Edits to a 70-residue minibinder against Streptomyces L-2-amino-thiazoline-4-carboxylic acid hydrolase

The target is L-2-amino-thiazoline-4-carboxylic acid hydrolase from Streptomyces; the sequence shown may be one domain of it.

Target sequence: MTDSHTQPEMSAEAKAEMWKAMYFRAQAGMERYMVSHYGYGAIDEWIDFSAEATAKQSDRYKTEGALPFTQNLSRILGDCWGSDVTVREASVEESRVDIDNCGILSYRQGAAKLGIELTFDDPCREYCTKLQSSIAAKQDLSATFELKPGGCSWCFTRNAESPSEAS

Starting binder sequence, the first parent sequence: MRKFFGDNDPYLKAFMKKYAELMQKFLNSDPDSEEAFDLFEKMQDLQNYLEENPGGDADELKDFIKELDR

Predicted structure:
């Protein structure tokens, strides 16, 4: 108990859980700081910067439509955050995904149960859906969603042909 | 007059740009990697800088960002 020289290393799972919790706490703190000092308009600016960073990582796949967008979203929300993700449709033109037991929402709800003050009363509507919609738009996709207890459903559809930057 | 008004806050924009970049790298990293841990520490360092230097100078922030990236 008091030995500090040879502590067992944390398991990969424990590291991942601590890491997600620390990330969420840092993000929640930044959200509160931005709103407190700049108002909710700063959140819209933050969402745009976040969506641009996300879209740039996928920029070479812009013309591949809804399929690679949904595959990456499924990997992040499922593999990284522990949500239950079901892909119902996955084509270049349209994809549909159901997210149950959303890991991000679970962390937010856990923080609230511990009395940690959160910036958003409805983080799914005030933050997450705005972010995903903005990312989709920067990938030339239209996005619709439906919220449900513990998660959400999305439909991403490829827009009409966009001007090519590579031409 | 120039602090914290509208889209003319280069300090906040420089912060948001870098923090968003780090956050996306972190989300795409392997949670069980030293890279992921290093990215998270950089995010914390940048956030602490903002909290300690509200309304600071964008050029000084850019210098701090250079030190983060080494």

None of the binders described here has been made or tested; structures and binding effects alike are computed predictions.

The first mutant carries K17Y/Q24Y, both in binder helix 1. Following these edits, the binder is predicted to bind the target much less tightly, and the parent sequence stays. In the parent, binder Lys17 packs against target Phe49, while binder Gln24 lies on target Ala53 and Thr54 and hydrogen-bonds to Thr54. The mutant has no reliable modelled pose, so its new contacts cannot be read. Tyrosine is bulkier than glutamine and lacks its amide, which may cost the Thr54 contact, but the two edits are not separated.

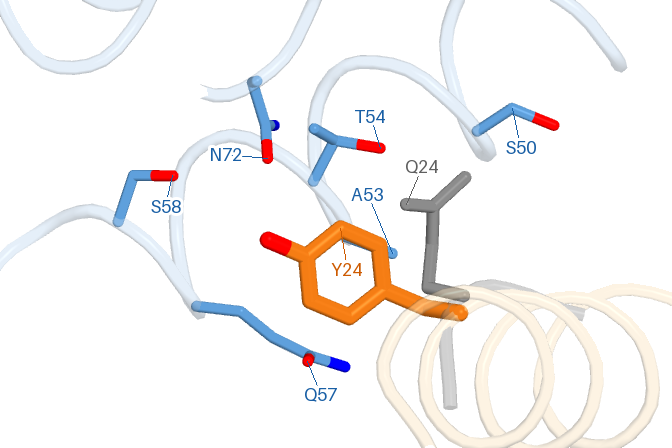
Close-up of Q24Y, with the old side chain in gray, the new one in orange and target residues, including Ala53, Thr54 and Gln57, in blue. Only one of the repeated predictions is pictured each time, with dashes for its possible hydrogen bonds; the text follows the consensus of the predictions, so the two can differ.

The next mutant combines N28P, in binder helix 1, with D32N, in the loop that follows. The affinity prediction for N28P/D32N is a large decline from the parent sequence, which is kept. Binder Asn28 hydrogen-bonds to target Gln57 and Arg75 in the parent; binder Asp32 only grazes target Lys15. No dependable pose is available for the mutant. Proline has no side-chain amide to replace that of Asn28, a plausible reason for the loss, though D32N also removes a negative charge near a lysine.

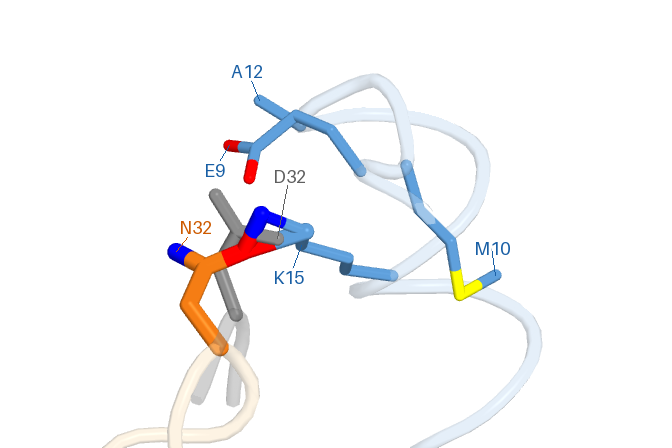
Close-up of D32N, with target residues Glu9, Met10, Ala12 and Lys15 drawn.

M16Q is a single edit in binder helix 1. With it, binding is expected to decrease greatly relative to the parent sequence, which remains in place. Binder Met16 sits in a largely hydrophobic patch of the target, touching Met34, Ala42, Glu45, Trp46 and Phe49. The model does not place the mutant with confidence. Glutamine is similar in length but polar, so the likely cost is burying an amide among greasy side chains. Because nothing else changes, the predicted loss belongs to this edit.

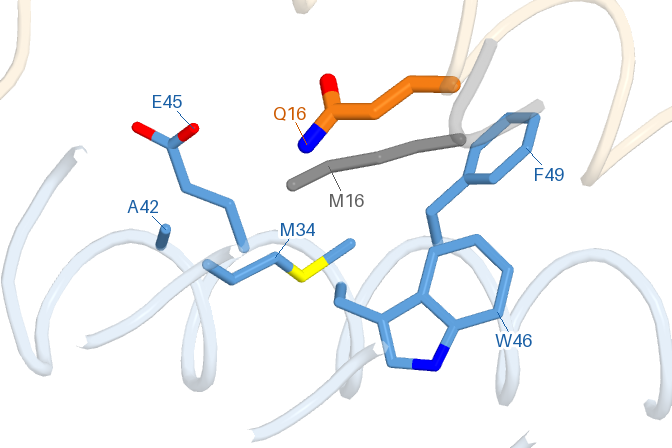
Close-up of M16Q, with target residues Met34, Ala42, Glu45, Trp46 and Phe49 drawn.

D9V/F26W changes the loop before binder helix 1 and a position within that helix. The mutant is predicted to engage the target far less tightly than the parent sequence does, and the parent is retained. Binder Phe26 packs on target Trp19 and Tyr23, whereas binder Asp9 makes only slight contact with target Tyr38. The mutant's contacts are unresolved. Tryptophan is larger than phenylalanine and may not fit beside two aromatic residues; the share owed to D9V is unknown.

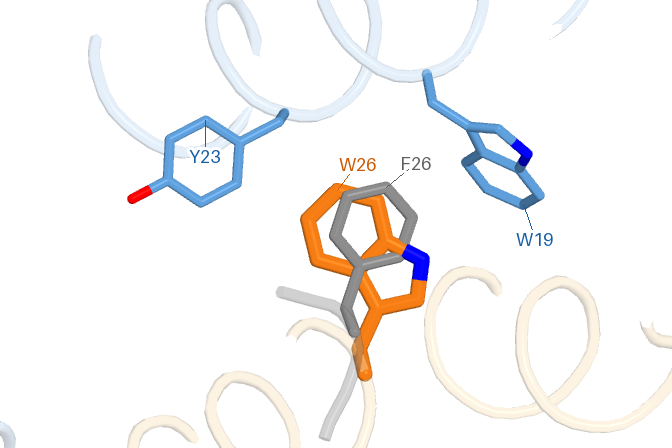
Close-up of F26W, with target residues Trp19 and Tyr23 drawn.

M23K/L50W places one edit in binder helix 1 and one in binder helix 2. Following both, the binder is predicted to bind the target less tightly, and the parent sequence stands. Binder Met23 packs on target Tyr23 and Trp46, and binder Leu50 packs on target Tyr33. Neither new side chain has a trustworthy modelled position. Tryptophan is much larger than leucine and may crowd Tyr33, but the lysine could contribute as well.

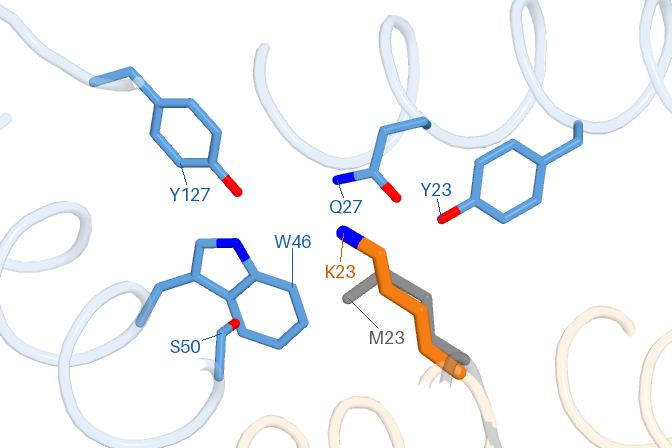
Close-up of M23K, with target residues including Tyr23, Gln27 and Trp46 drawn.

Q47I/E51Y changes two positions in binder helix 2. The affinity prediction is a large decline from the parent sequence, which is not replaced. Binder Gln47 packs on target Met30, and binder Glu51 lies at the edge of target Tyr33. The mutant gives no pose firm enough to interpret. Isoleucine should in principle suit a methionine neighbor, so the known contacts do not explain the loss, and nothing here shows which edit causes it.

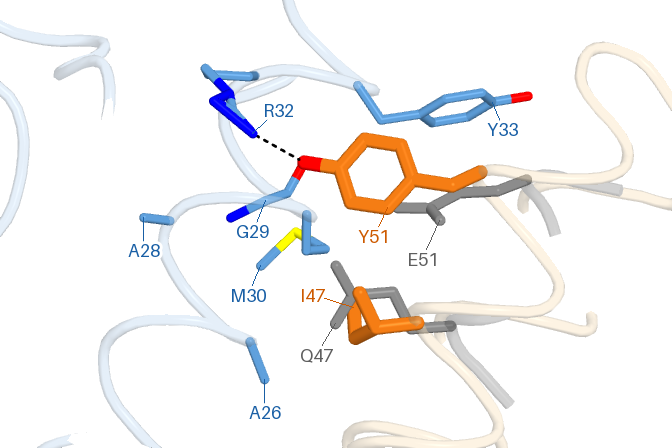
Close-up of Q47I and E51Y, with target residues including Ala26, Gly29, Met30 and Tyr33 drawn.

K25P/F40Q/M43L spans both helices, with Lys25 in binder helix 1 and the other two positions in binder helix 2. With these edits, binding is expected to fall far below that of the parent sequence, which carries on unchanged. Binder Phe40 packs on target Met22; binder Lys25 has a marginal contact with target Gln57, and binder Met43 has no steady one. The mutant's own contacts remain unknown. Exchanging a hydrophobic ring for a polar amide next to Met22 is one likely cost, but three edits change together.

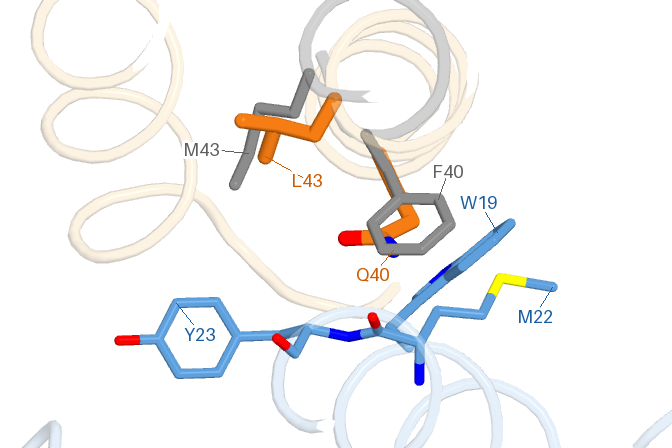
Close-up of F40Q and M43L, with target residues Trp19, Met22 and Tyr23 drawn.

L12W/D32W pairs a position in binder helix 1 with one in the loop between the helices. The mutant is predicted to engage the target much less tightly than the parent sequence does, and the parent is kept. Binder Leu12 packs on target Tyr38, and binder Asp32 passes close to target Lys15. Where the two tryptophans would settle is not modelled reliably. The added bulk at position 12 may be hard to accommodate against Tyr38, although D32W cannot be excluded as the cause.

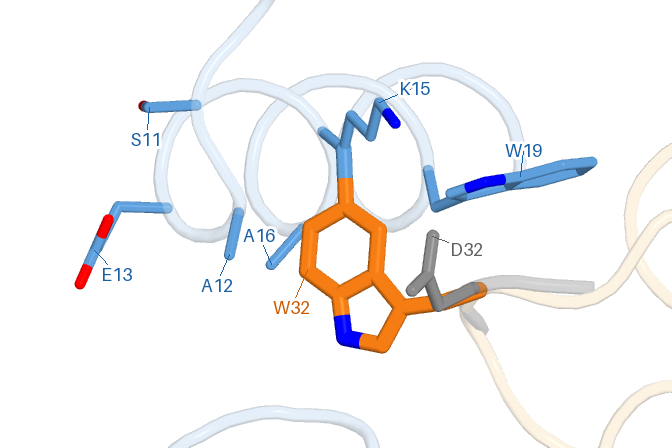
Close-up of D32W, with target residues including Lys15, Ala16 and Trp19 drawn.

D7P/Q47L joins an edit in the loop before binder helix 1 to one in binder helix 2. Following both, the binder is predicted to bind the target much more tightly, and this mutant becomes the parent sequence. Binder Asp7 had been near target Glu45, two negative charges together; Pro7 is neutral and touches Glu45 only lightly. Binder Leu47 reaches target Gly29, Met30 and Tyr33, where Gln47 met Met30 alone. Binder Phe40 gains target Ala26, while Met23 loses target Trp46. Relief of charge repulsion and added hydrophobic contact both fit the gain, but their shares are unknown.

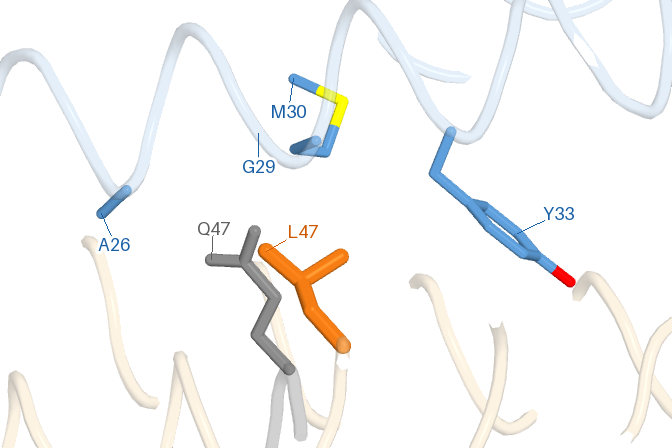
Close-up of Q47L, with target residues Ala26, Gly29, Met30 and Tyr33 drawn.

K17P/P31Q/L47K edits binder helix 1, the loop between the helices and binder helix 2. The affinity prediction is an improvement over the parent sequence, and all three edits are carried forward. Binder Pro17 still packs on target Phe49, as Lys17 did. Binder Pro31 packed on target Trp19; Gln31 keeps that contact, adds Ala16 and Cys80, and its side chain hydrogen-bonds to the backbone of Cys80. Binder Lys47 retains only Gly29 of Leu47's contacts, and the salt bridge between binder Asp32 and target Lys15 is lost. The new polar contact at Gln31 is a reasonable source of the gain, not a proven one.

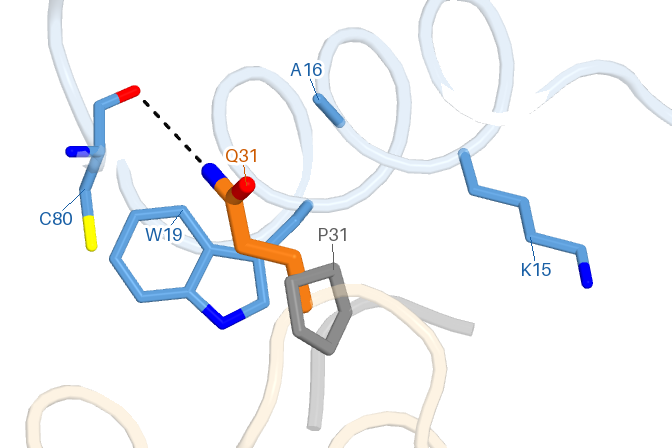
Close-up of P31Q, with target residues Lys15, Ala16, Trp19 and Cys80 drawn.

F4I is a single edit in the loop before binder helix 1. With it, binding is expected to stay about level with the parent sequence, which is retained. Binder Phe4 has a slight contact with target Tyr38; Ile4 packs on both His37 and Tyr38. Isoleucine gives up the aromatic ring but remains hydrophobic, which may be why the modelled change in contact has little net effect.

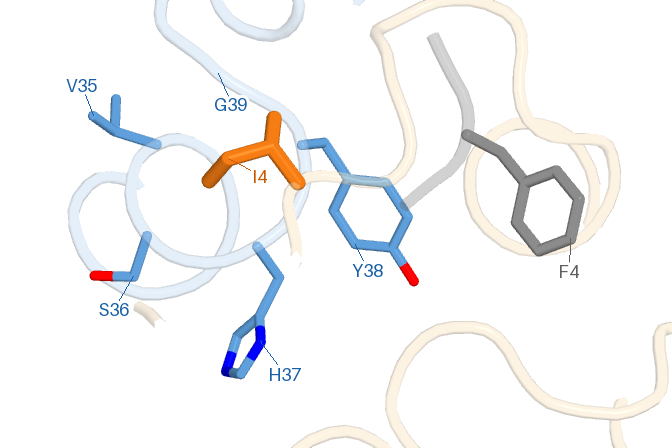
Close-up of F4I, with the old binder laid onto the new pose and target residues Val35, Ser36, His37, Tyr38 and Gly39 drawn.

M23Q/D32F/L50A touches binder helix 1, the inter-helix loop and binder helix 2. The mutant is predicted to engage the target about as tightly as the parent sequence does, and the parent stays. Binder Met23 packs on target Tyr23, Ala26 and Gln27; Gln23 hydrogen-bonds to Tyr23 and Gln27 and packs on Tyr23 and Trp46. Binder Phe32 keeps Asp32's contact with target Lys15 and adds Ala16 and Trp19. Binder Ala50 still packs on Tyr33, as Leu50 did. Elsewhere, binder Tyr19 loses its contacts with target Ala26, including a hydrogen bond to its backbone. Gains and losses may roughly offset.

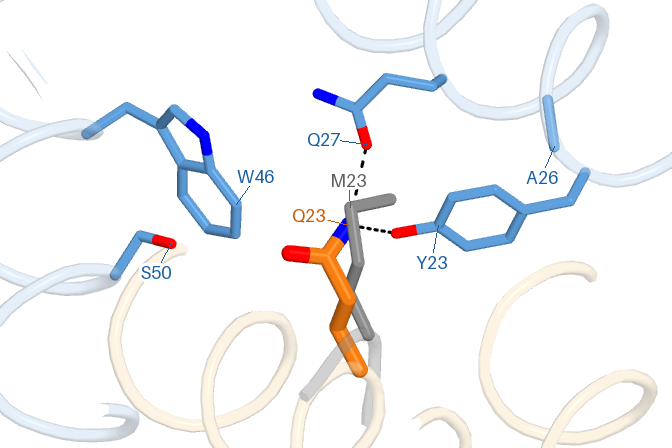
Close-up of M23Q, with target residues Tyr23, Ala26, Gln27, Trp46 and Ser50 drawn.

Y11M/F37M/E51W has one edit in binder helix 1 and two in binder helix 2. Following all three, the binder is predicted to bind the target much less tightly, and the parent sequence is unchanged. The original contacts are all slight: binder Tyr11 with target Tyr33 and Tyr38, Phe37 with Met22, and Glu51 with Tyr33. The mutant's pose is too uncertain to show what replaces them. Such small contacts do not account for so large a predicted loss, and no single edit can be blamed.

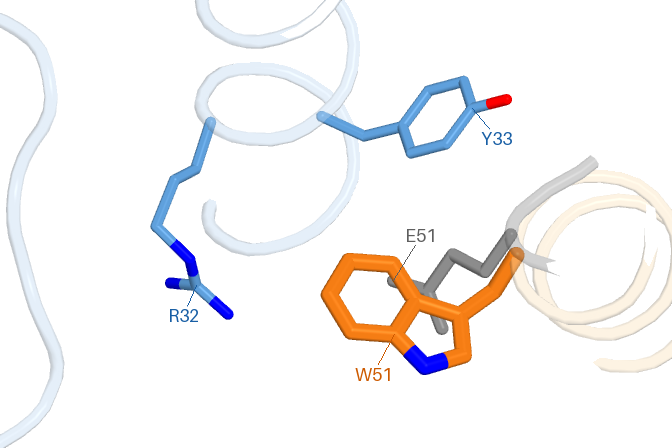
Close-up of E51W, with target residues Arg32 and Tyr33 drawn.

M23Q/K47L/P54T edits binder helix 1, binder helix 2 and the loop after it. The affinity prediction is an improvement over the parent sequence, and the mutant takes its place. Binder Gln23 packs on target Tyr23 and Trp46 and hydrogen-bonds to Gln27. Binder Leu47 packs on target Met30, where Lys47 had touched Gly29. Binder Pro54 packed on target His37; Thr54 keeps that contact, packs on Tyr33 and hydrogen-bonds to it. Binder Tyr19 and Phe40 lose their contacts with target Ala26 and Arg25. Added polar contacts and a better hydrophobic match at Met30 are consistent with the gain, which the three edits share.

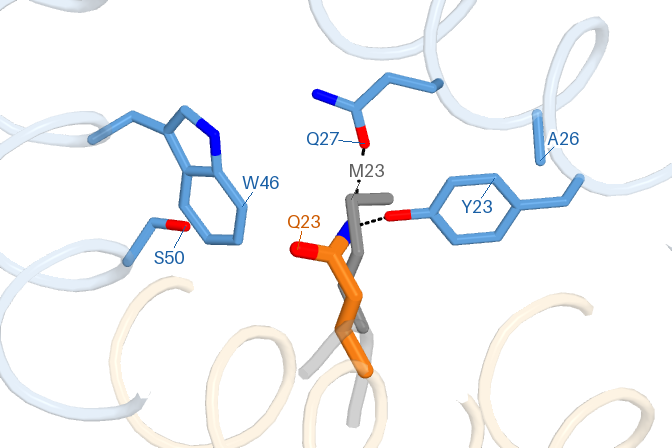
Close-up of M23Q, with target residues Tyr23, Ala26, Gln27, Trp46 and Ser50 drawn.

F4I appears again, now alone in the new parent sequence. With it, binding is expected to increase relative to that parent, and the edit is carried forward. Binder Phe4 packs on target Tyr38 and Gly39, while Ile4 only brushes Ser36 and His37. The contacts shrink as the prediction improves, so they do not explain the result. The same edit made little difference in the earlier background, which suggests that its effect depends on the surrounding sequence.

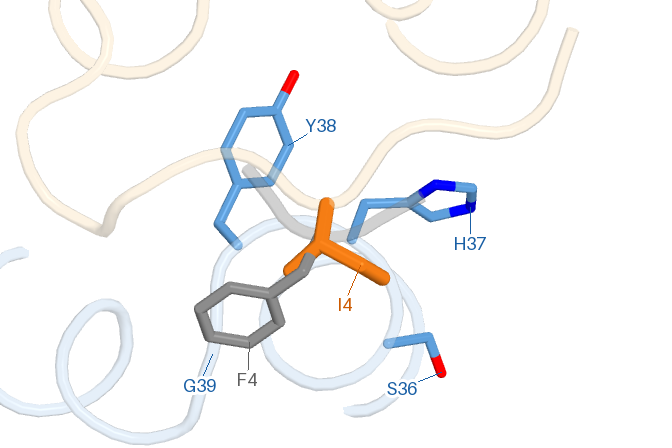
Close-up of F4I, with target residues Ser36, His37, Tyr38 and Gly39 drawn.

L50F/E51D changes neighboring positions in binder helix 2. The mutant is predicted to engage the target far less tightly than the parent sequence does, and the parent is kept. Binder Phe50 retains the backbone hydrogen bond to target Tyr33 and the packing on it, and adds Tyr38; binder Asp51 still packs on Tyr33. Elsewhere, binder Pro7 loses target Ala42 and binder Asn28 loses its hydrogen bond to target Gln57. The larger ring at position 50 may disturb the fit, but the contacts explain only part of so large a decline.

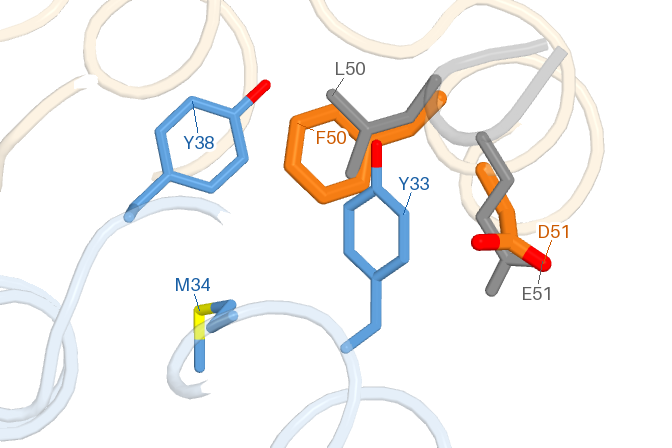
Close-up of L50F and E51D, with target residues Tyr33, Met34 and Tyr38 drawn.

Q44F is a single edit in binder helix 2. Following it, the binder is predicted to bind the target about as tightly as the parent sequence, which is retained. Binder Gln44 has only a faint contact with target Ala26, and Phe44 has no steady contact at all. A position so lightly engaged plausibly has little influence on binding.

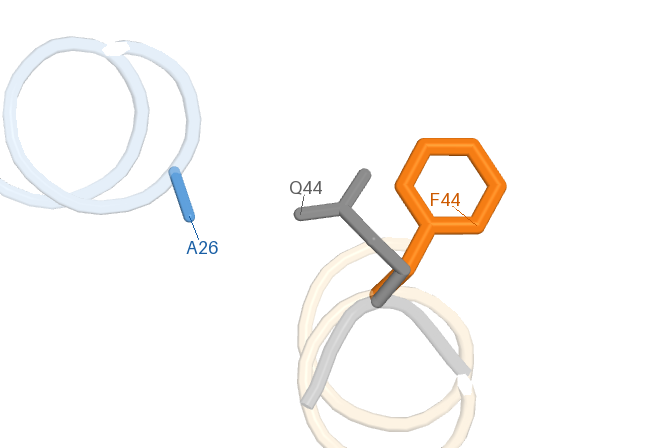
Close-up of Q44F, with target residue Ala26 drawn.

The best design overall is therefore the parent sequence that includes the second F4I edit. It differs from the starting binder by F4I/D7P/K17P/M23Q/P31Q/Q47L/P54T and is predicted to bind far more tightly.

Final binder sequence: MRKIFGPNDPYLKAFMPKYAELQQKFLNSDQDSEEAFDLFEKMQDLLNYLEENTGGDADELKDFIKELDR

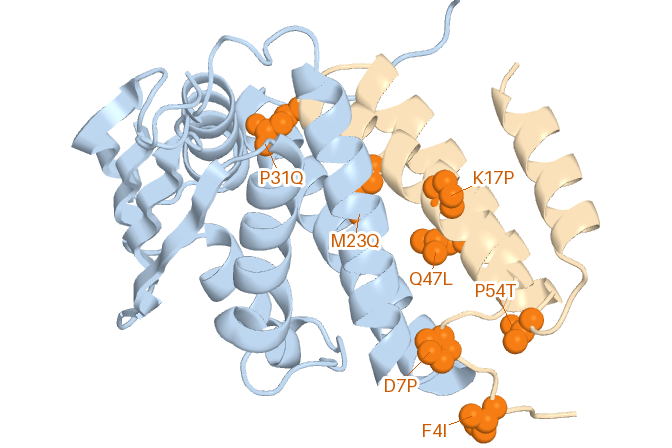
The whole final complex, with the target in pale blue, the binder in pale orange and the side chains that differ from the start as orange spheres.

Taken together, the predictions favor a binder whose first helix presents a hydrophobic face to this target. Met16 is the clearest case: it packs on target Glu45, Trp46 and Phe49, and glutamine alone there is predicted to be very costly. Leu12, against Met34 and Tyr38, and Phe26, against Trp19, Met22 and Tyr23, also appear best left alone, although their tryptophan replacements were each modelled with a second edit. Polar side chains are favored where they find partners: Gln24 with Thr54, Asn28 with Gln57 and Arg75, Gln23 with Gln27, Gln31 with the backbone of Cys80, and Thr54 with Tyr33.

In the second helix, the predictions favor Phe40 against Met22 and leucine at position 47 against Met30. Leucine at 47 appears in both gains that introduce it, but lysine also appears in one, so the preference is not absolute. Position 50, against Tyr33, seems to tolerate a smaller side chain better than a larger aromatic one. Glu51 is best kept, since every mutant that changes it is predicted to do worse, always alongside other edits. Near Glu45, the predictions favor avoiding another negative charge, as at the original Asp7. Position 4 accepts isoleucine, with a benefit that depends on background, and position 44 offers little to gain.